# Interface variants of a minibinder against an ABM domain-containing protein

The target was an ABM domain-containing protein from leotiomyceta.

Target sequence: MGYVQRDAEGFVIGLEVPEDEFCVYGTIHAYPEHADALEAVYAQTNQLAKSEPGTLQYCISRDPDDATLFHMFEQYAGRAAFEQHNAQPIIQKLIQDQLFKGVKAVIVKPIPAPASAAR

Starting binder sequence: SKLMAKHRATLARIKELAGESDDANLVEIGALSRKLMHELRELIDHSKDPEEREFGRENKKQLQEVIGEILENPAFKSFSLPV

Backbone model:
């Protein structure tokens, strides 16, 4: 079972992820003066996520109309995969650097494929 | 100045809360850190007083160090961000 701890403005301050497969949808709210730097980091993490076995989907995108807004969808095989992703030095540094004023997110359950999806 | 004294007090409070190693403090730590980081960056980027800009840089560094300590402290079990 997942749990998202939020402040009064709805920004995530803590997260307990499910042990089994889950998705995250949300937004990252950059400081205006750091939005380009944040994009550069996300260009790297989008690429690095492709080689992470338990990171099933990871796509951070920049809003076409609001240059300070980034959109997020991520899917992890479970808690172990999420923890491995977050333990990477680039992710730790991203959190430590605080280039964004906050993140808003929900943890949701992926809809499983039908048992006969093999064709 | 009075503003810098306020910011020092906020950073001291964040350090105190982090030092208690209590996961329940994350709500308050998060709220204080977000506000303080914004205000320190305003000093760094926009203040015309060199002393205020240096104050901003030094205190931003200290705040980032505290966040790094929280990231590595297992007592803060729910400290994680989806990024």
């Amino acid at each position: 079972m997942g749990y998202v701890q939020r402040d009064a403005e709805g920004f995530v301050i803590g997260l307990e992820v499910p042990e089994d497969e889950f998705c995250v949808y949300g937004t990252i709210h950059a400081y205006p003066e750091h939005a380009d730097a944040l994009e550069a980091v996300y260009a790297q993490t989008n690429q690095l996520a492709k080689s992470e076995p338990g990171t099933l989907q990871y796509c951070i995108s920049r809003d076409p109309d609001d240059a300070t807004l980034f959109h997020m969808f991520e899917q992890y095989a479970g808690r172990a995969a999420f923890e491995q992703h977050n333990a990477q030095p680039i992710i730790q540094k991203l959190i430590q650097d605080q280039l964004f004023k906050g993140v808003k997110a929900v943890i949701v359950k992926p809809i499983p494929a039908p048992a006969s999806a093999a064709r | 100045s009075k503003l810098m004294a306020k910011h020092r007090a906020t950073l001291a409070r964040i350090k105190e809360l982090a030092g208690e190693s209590d996961d329940a403090n994350l709500v308050e730590i998060g709220a204080l850190s977000r506000k303080l980081m914004h205000e320190l960056r305003e000093l760094i980027d926009h203040s015309k007083d060199p002393e205020e800009r240096e104050f901003g840089r030094e205190n931003k560094k200290q705040l980032q160090e505290v966040i790094g300590e929280i990231l590595e402290n297992p007592a803060f079990k729910s400290f994680s961000l989806p990024v």

All structures and mutational effects were inferred by computational prediction, not measured.

## The two interface helices

The first variant carried D45E in binder helix 2, where the aspartate lay near the like charge of target E33. In simulations of the complex, it was predicted to bind far more favorably than the starting design and was carried forward. E45 now rested against target E33, and binder R41 formed a salt bridge to that residue, giving up hydrogen bonds to target H34 and Q98. Binder M37 also reached target Y31, and binder K60 hydrogen-bonded to target H34. Since the charge was unchanged, the extra length probably let the neighboring side chains settle into a better arrangement.

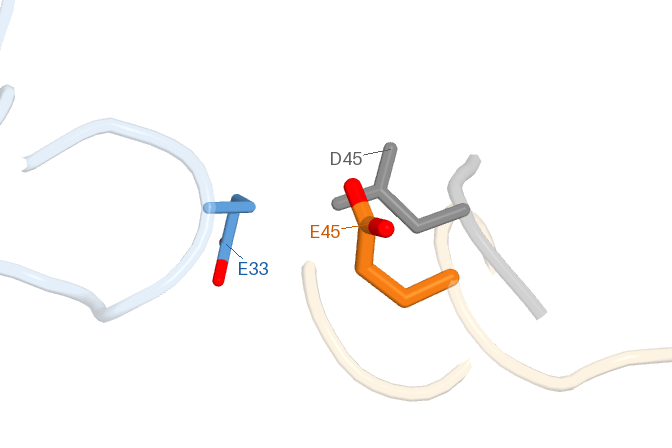
D45E beside target E33, with the old side chain in gray, the new one in orange and the target in blue. Here and below, any dashes link polar atoms that lie close in one sampled model; the description keeps to bonds found in a majority of the models.

The next variant combined M37L in helix 2 with G68Q in helix 3. M37 had contacted target Y31 and Q98, while G68 had only grazed target Q96. Introducing the pair sharply lowered predicted affinity relative to the best design so far. The binder could not be placed reliably on the target, so no contacts were available to show which mutation was responsible.

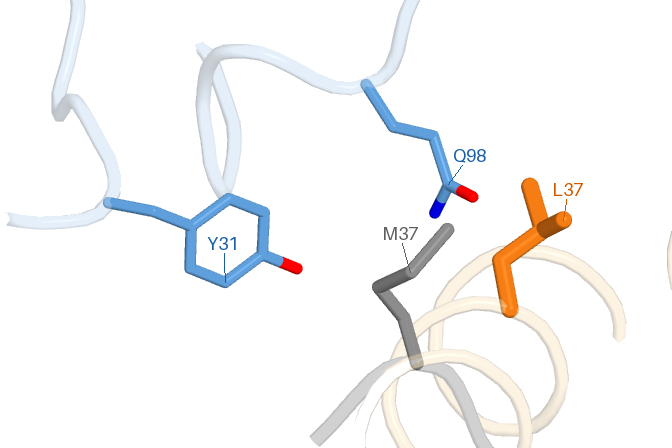
M37L with target Y31 and Q98.

L71V shortened a helix 3 leucine that had rested against target I95 and Q96. In terms of predicted binding, it was a large step backward from the best design so far. The resulting complex was too uncertain to interpret. Valine has less reach than leucine and suits helices less well, and either property may have contributed.

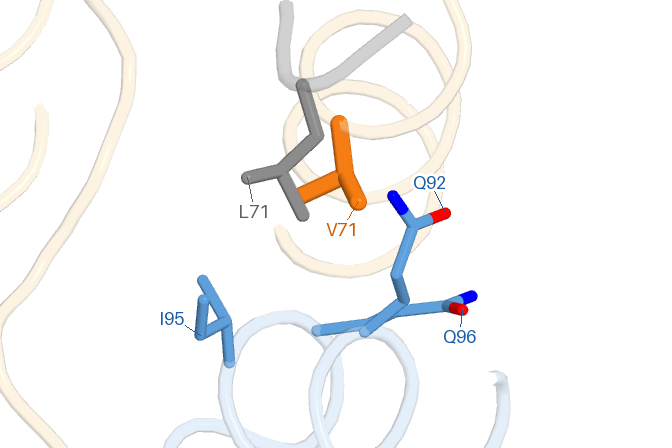
L71V with target Q92, I95 and Q96.

L71T replaced the same leucine, together with L26Y at a helix 2 position that had brushed target I13. Modelled binding was much worse than that of the best design so far. Y26 contacted target Q5 and G14, and T71 hydrogen-bonded to target Q92, but binder M37, R41 and K60 lost the contacts gained with D45E. A polar bond may have been a poor substitute for leucine's nonpolar packing, although L26Y could also have been costly.

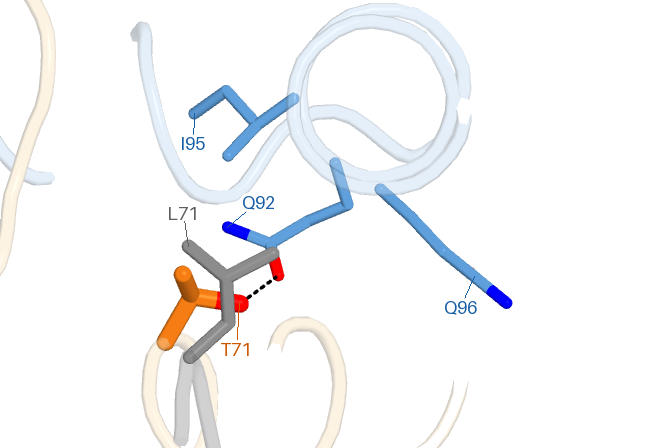
L71T with target Q92, I95 and Q96.

V27M and G68Y enlarged a helix 2 valine that had contacted target I13 and the glycine near target Q96. In simulations, this variant was predicted to bind far less favorably than the best design so far. No dependable binding geometry emerged. Crowding at either site was a possible cause, but it could not be checked against contacts.

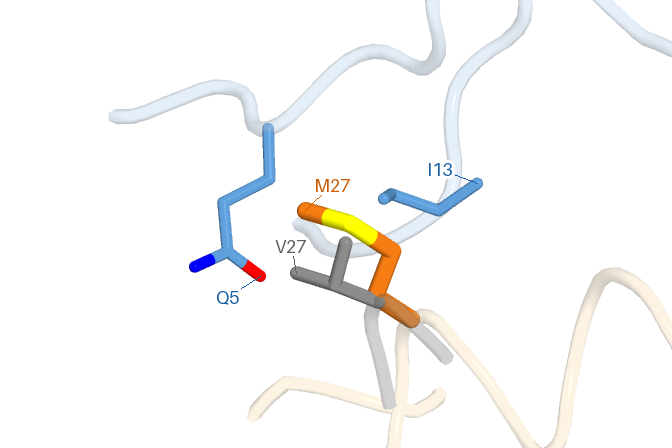
V27M with target Q5 and I13.

K60R exchanged one positive side chain for another in helix 3, where the lysine had hydrogen-bonded to target H34. The mutation lowered predicted affinity relative to the best design so far. R60 made only glancing contact with H34, and binder M37 lost touch with target Y31. The bulkier guanidinium group apparently fitted the site less well, despite carrying the same charge.

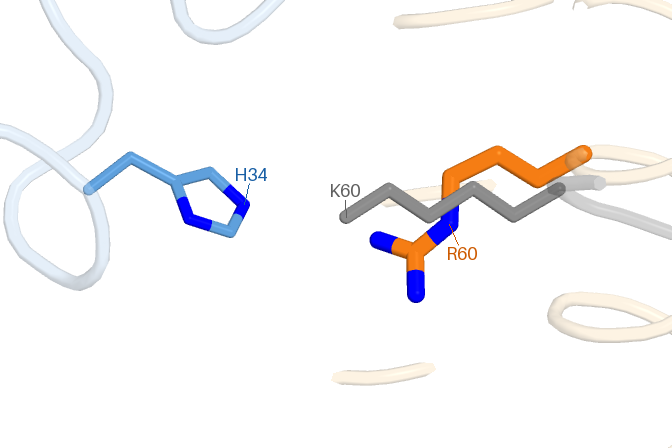
K60R beside target H34.

R41S removed the helix 2 arginine that had lain against target Y31 and formed the salt bridge with target E33. For computed binding, this was a major setback from the best design so far. S41 made no consistent contact with the target, most likely because serine was too short to reach either partner.

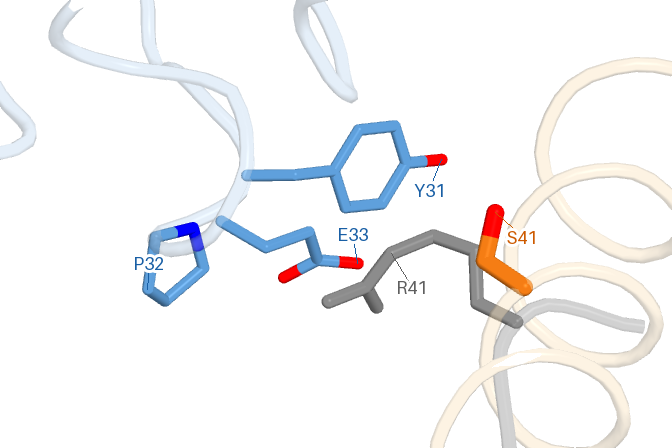
R41S with target Y31, P32 and E33.

G68Q and L71S placed two polar side chains on helix 3, replacing the glycine near target Q96 and the leucine against target I95 and Q96. Predicted binding was far worse than that of the best design so far, which remained the D45E variant. The binder's position on the target was unresolved. The result fitted a preference for leucine at position 71, though only L71V had tested that position alone.

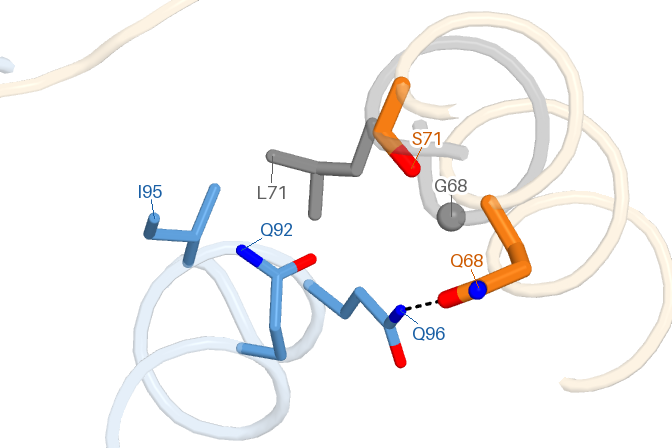
L71S and G68Q with target Q92, I95 and Q96.

## Helix 2 and the target's acidic loops

R41H was paired with E72K. R41 had engaged target Y31 and E33, whereas E72, in helix 3, had no persistent partner on the target. In simulations, this variant was predicted to bind more favorably than the best design so far, and both mutations were kept. H41 stayed against Y31 and hydrogen-bonded to E33, while K72 found no regular partner. Binder H38 gained a hydrogen bond to target Y31 and binder A31 met target I13, although binder M37, K60 and Q64 each lost contacts. The compact, polar histidine may have let helix 2 seat better, but a longer-range charge effect of E72K could not be excluded.

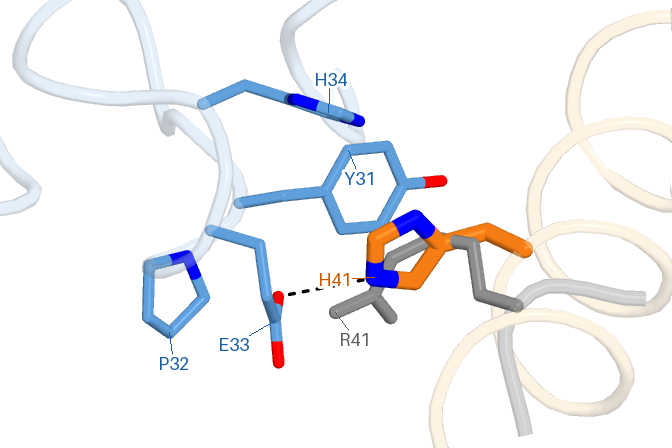
R41H with target Y31, P32, E33 and H34.

H41F put phenylalanine in place of the histidine that touched target Y31 and hydrogen-bonded to target E33. Introducing it greatly reduced predicted affinity relative to the best design so far. F41 lay against both residues without the hydrogen bond, and the new contacts of binder A31 and H38 disappeared. Together with R41S, this suggested that position 41 needed both enough size to reach Y31 and a polar group for E33.

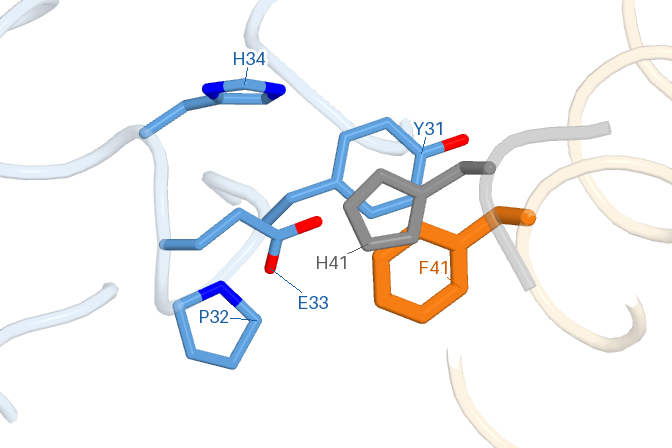
H41F with target Y31, P32, E33 and H34.

Another variant combined H41F with L81E in the binder's C-terminal loop, where the leucine had nestled against target V12 and F100. In terms of modelled binding, it was a long step back from the best design so far. The predicted complex was too unreliable to yield contacts. A carboxylate would be expected to suit that nonpolar site poorly, but H41F had already caused a large loss alone.

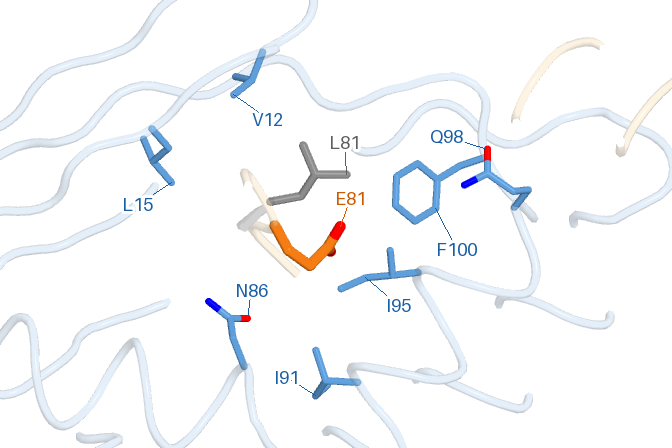
L81E with surrounding target residues, including V12, L15, I95 and F100.

R34E reversed the charge of a helix 2 arginine that had formed salt bridges with target D7 and E9, leaned on target F11 and hydrogen-bonded to the backbone of target K101. Computed binding was much weaker than that of the best design so far. E34 still touched F11, but it lost the polar bonds and brought a negative charge close to D7 and E9. Exchanging attraction for repulsion was the likely cause.

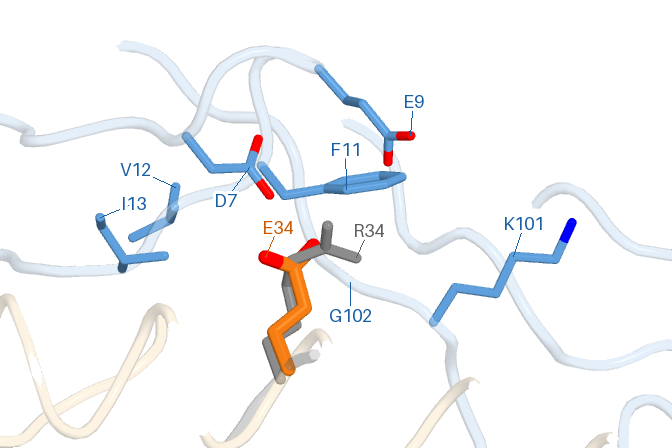
R34E with nearby target residues, including D7, E9, F11 and K101.

E45H and K60Y replaced the glutamate resting against target E33 and a lysine that by now only skimmed target H34 and D97. From the simulated complex, the variant was expected to bind far less favorably than the best design so far. H45 kept the E33 contact without the like charge, and Y60 hydrogen-bonded to the backbone of target Q98, so the local contacts did not explain the result. Elsewhere on helix 2, binder V27, A31 and R34 lost contacts with target Q5, I13 and K101, respectively, perhaps reflecting a shift of the helix.

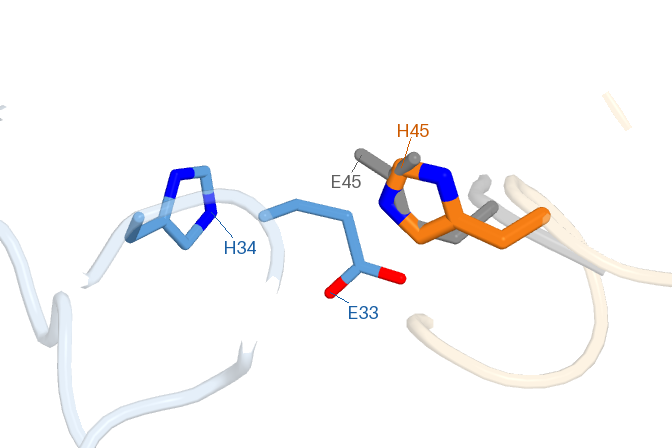
E45H with target E33 and H34.

## The C-terminal loop and the helical face

M37F and L81I altered the helix 2 methionine that had contacted target Q98 and the loop leucine against target V12 and F100. Introducing them raised predicted affinity above that of the best design so far, and both were carried forward. Each new side chain kept the same partners. Binder H38 added close contact with target Y31, and binder Q64 gained a hydrogen bond to the backbone of target Q96. A better shape fit was plausible, but neither mutation could be credited separately.

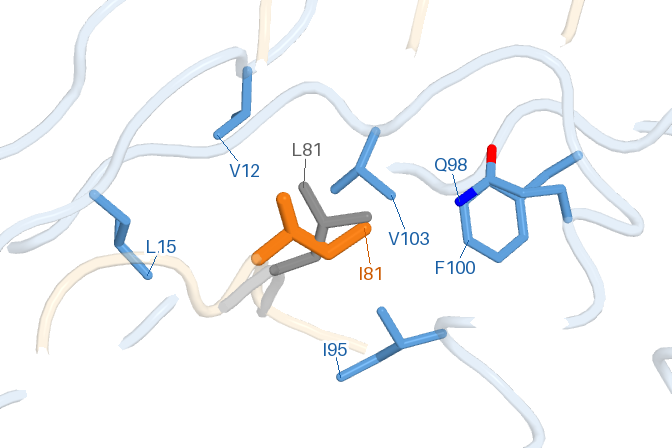
L81I with surrounding target residues, including V12, L15, F100 and V103.

G30M, at a helix 2 glycine that had grazed target I13, was combined with V83N. The terminal valine had sat among target L94, I95 and F100, with its backbone hydrogen-bonded to target Y42 and Y58. For predicted binding, the pair was a step backward from the best design so far. M30 lay against I13, and N83 hydrogen-bonded to target Y42, Y58 and H85. However, N83 kept only L94 of the nonpolar partners, and binder I81 also lost target F100. The lost hydrophobic packing may have outweighed the added contacts, although G30M was not tested alone.

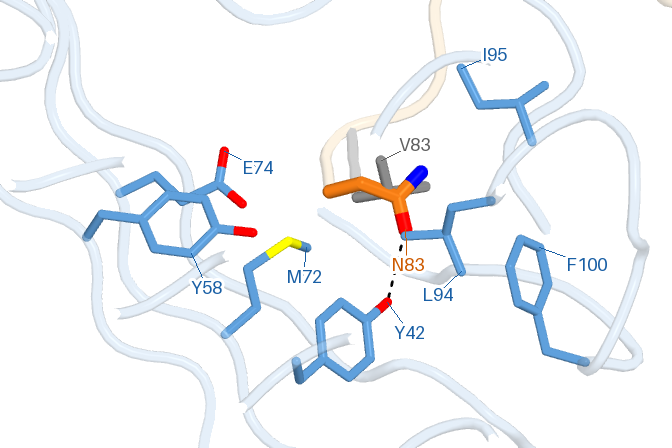
V83N with nearby target residues, including Y42, Y58, L94, I95 and F100.

S78G removed a loop side chain that had made marginal contact with target L15 and E16. Modelled binding was on par with that of the best design so far, and the mutation was not kept. G78 still brushed L15, and the serine side chain appeared to contribute little.

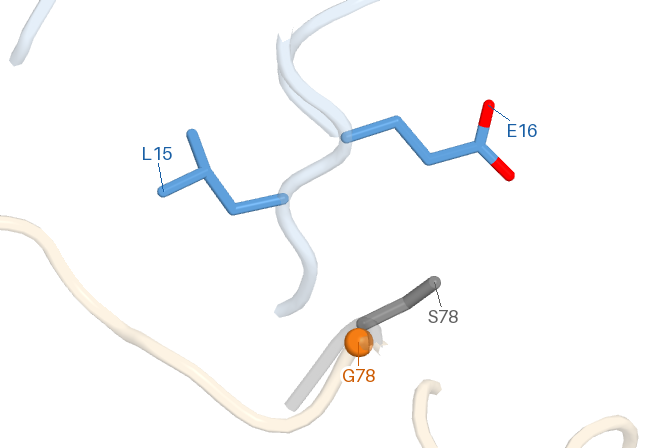
S78G with target L15 and E16.

H38N and Q64L changed one residue in each interface helix. H38 had both rested on and hydrogen-bonded to target Y31, while Q64 had hydrogen-bonded to the backbone of target Q96 and D97. In simulations, this variant was predicted to bind much less favorably than the best design so far. N38 preserved the Y31 interactions and also reached target K101. L64 touched Q96 without hydrogen bonds, and binder I67 and L71 lost contact with target Q96 and I95, respectively. These losses along helix 3 pointed toward Q64L without isolating it.

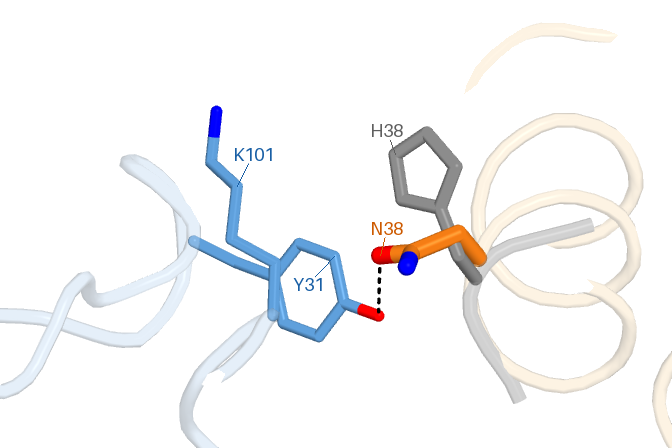
H38N with target Y31 and K101.

K60N shortened the lysine lying loosely near target H34, D97 and Q98, and I81L restored leucine at the loop position against target V12 and F100. Together they markedly lowered predicted affinity relative to the best design so far. N60 had no sustained target contact, while L81 kept both partners. Such small changes in contacts did not account for the size of the loss.

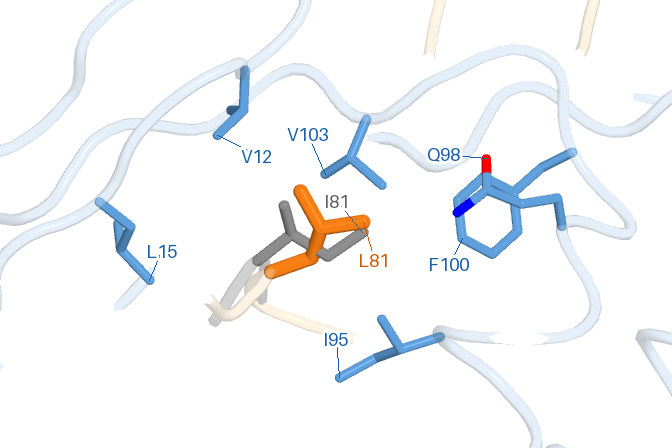
I81L with surrounding target residues, including V12, L15, F100 and V103.

F37L and S78H replaced the phenylalanine against target Q98 and the serine at the fringe of target L15 and E16. In terms of computed binding, the variant fell far behind the best design so far. L37 contacted target Y31 and Q98, and H78 contacted E16, but binder H38 lost its hydrogen bond to Y31 and binder Q64 its bond to the backbone of target Q96. The larger ring at position 37 may have supported those bonds indirectly, though S78H could have shared responsibility.

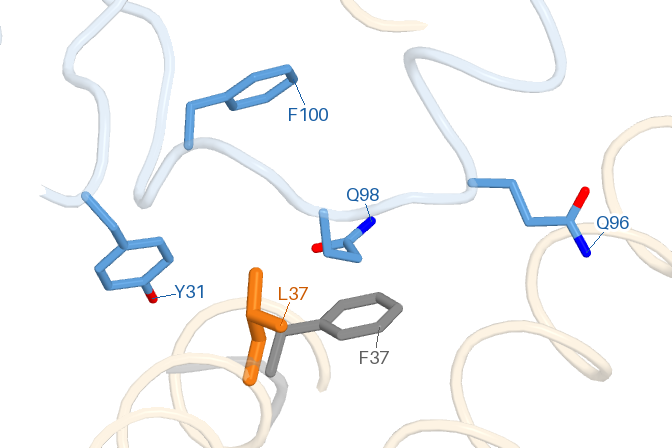
F37L with target Y31, Q96, Q98 and F100.

## The interface as a whole

The best design overall carried M37F, R41H, D45E, E72K and L81I. Its complex was modelled with confidence, and it was predicted to bind far better than the starting design.

Final binder sequence: SKLMAKHRATLARIKELAGESDDANLVEIGALSRKLFHELHELIEHSKDPEEREFGRENKKQLQEVIGEILKNPAFKSFSIPV

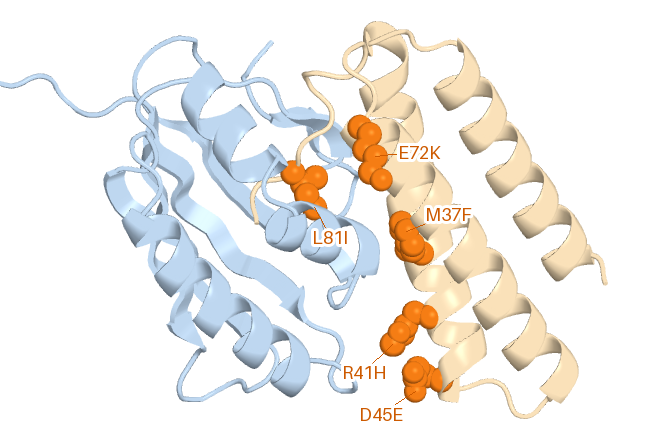
The final complex, with the target in pale blue, the binder in pale orange and side chains that differ from the start as orange spheres.

On binder helix 2, the predictions favored arginine at position 34, opposite target D7 and E9, and a side chain at 41 that could both reach target Y31 and bond to target E33, as histidine did. Glutamate was preferred to aspartate at 45 despite the nearby like charge. Phenylalanine at 37 was supported only through paired mutations.

On helix 3, they favored leucine at 71 against target I95 and, less directly, glutamine at 64 to hydrogen-bond to the target backbone. In the C-terminal loop, the favored design used the nonpolar I81, P82 and V83 to cover the hydrophobic surface around target V12, L15, L94, I95 and F100, while position 78 accepted serine or glycine.

The predictions weighed against a negative charge at binder position 34, a short or purely nonpolar residue at 41, arginine in place of lysine at 60, and a shorter side chain at 71. With less certainty, because the evidence came from paired mutations, they also disfavored enlarging binder G68 and placing charged or polar side chains at 81 or 83.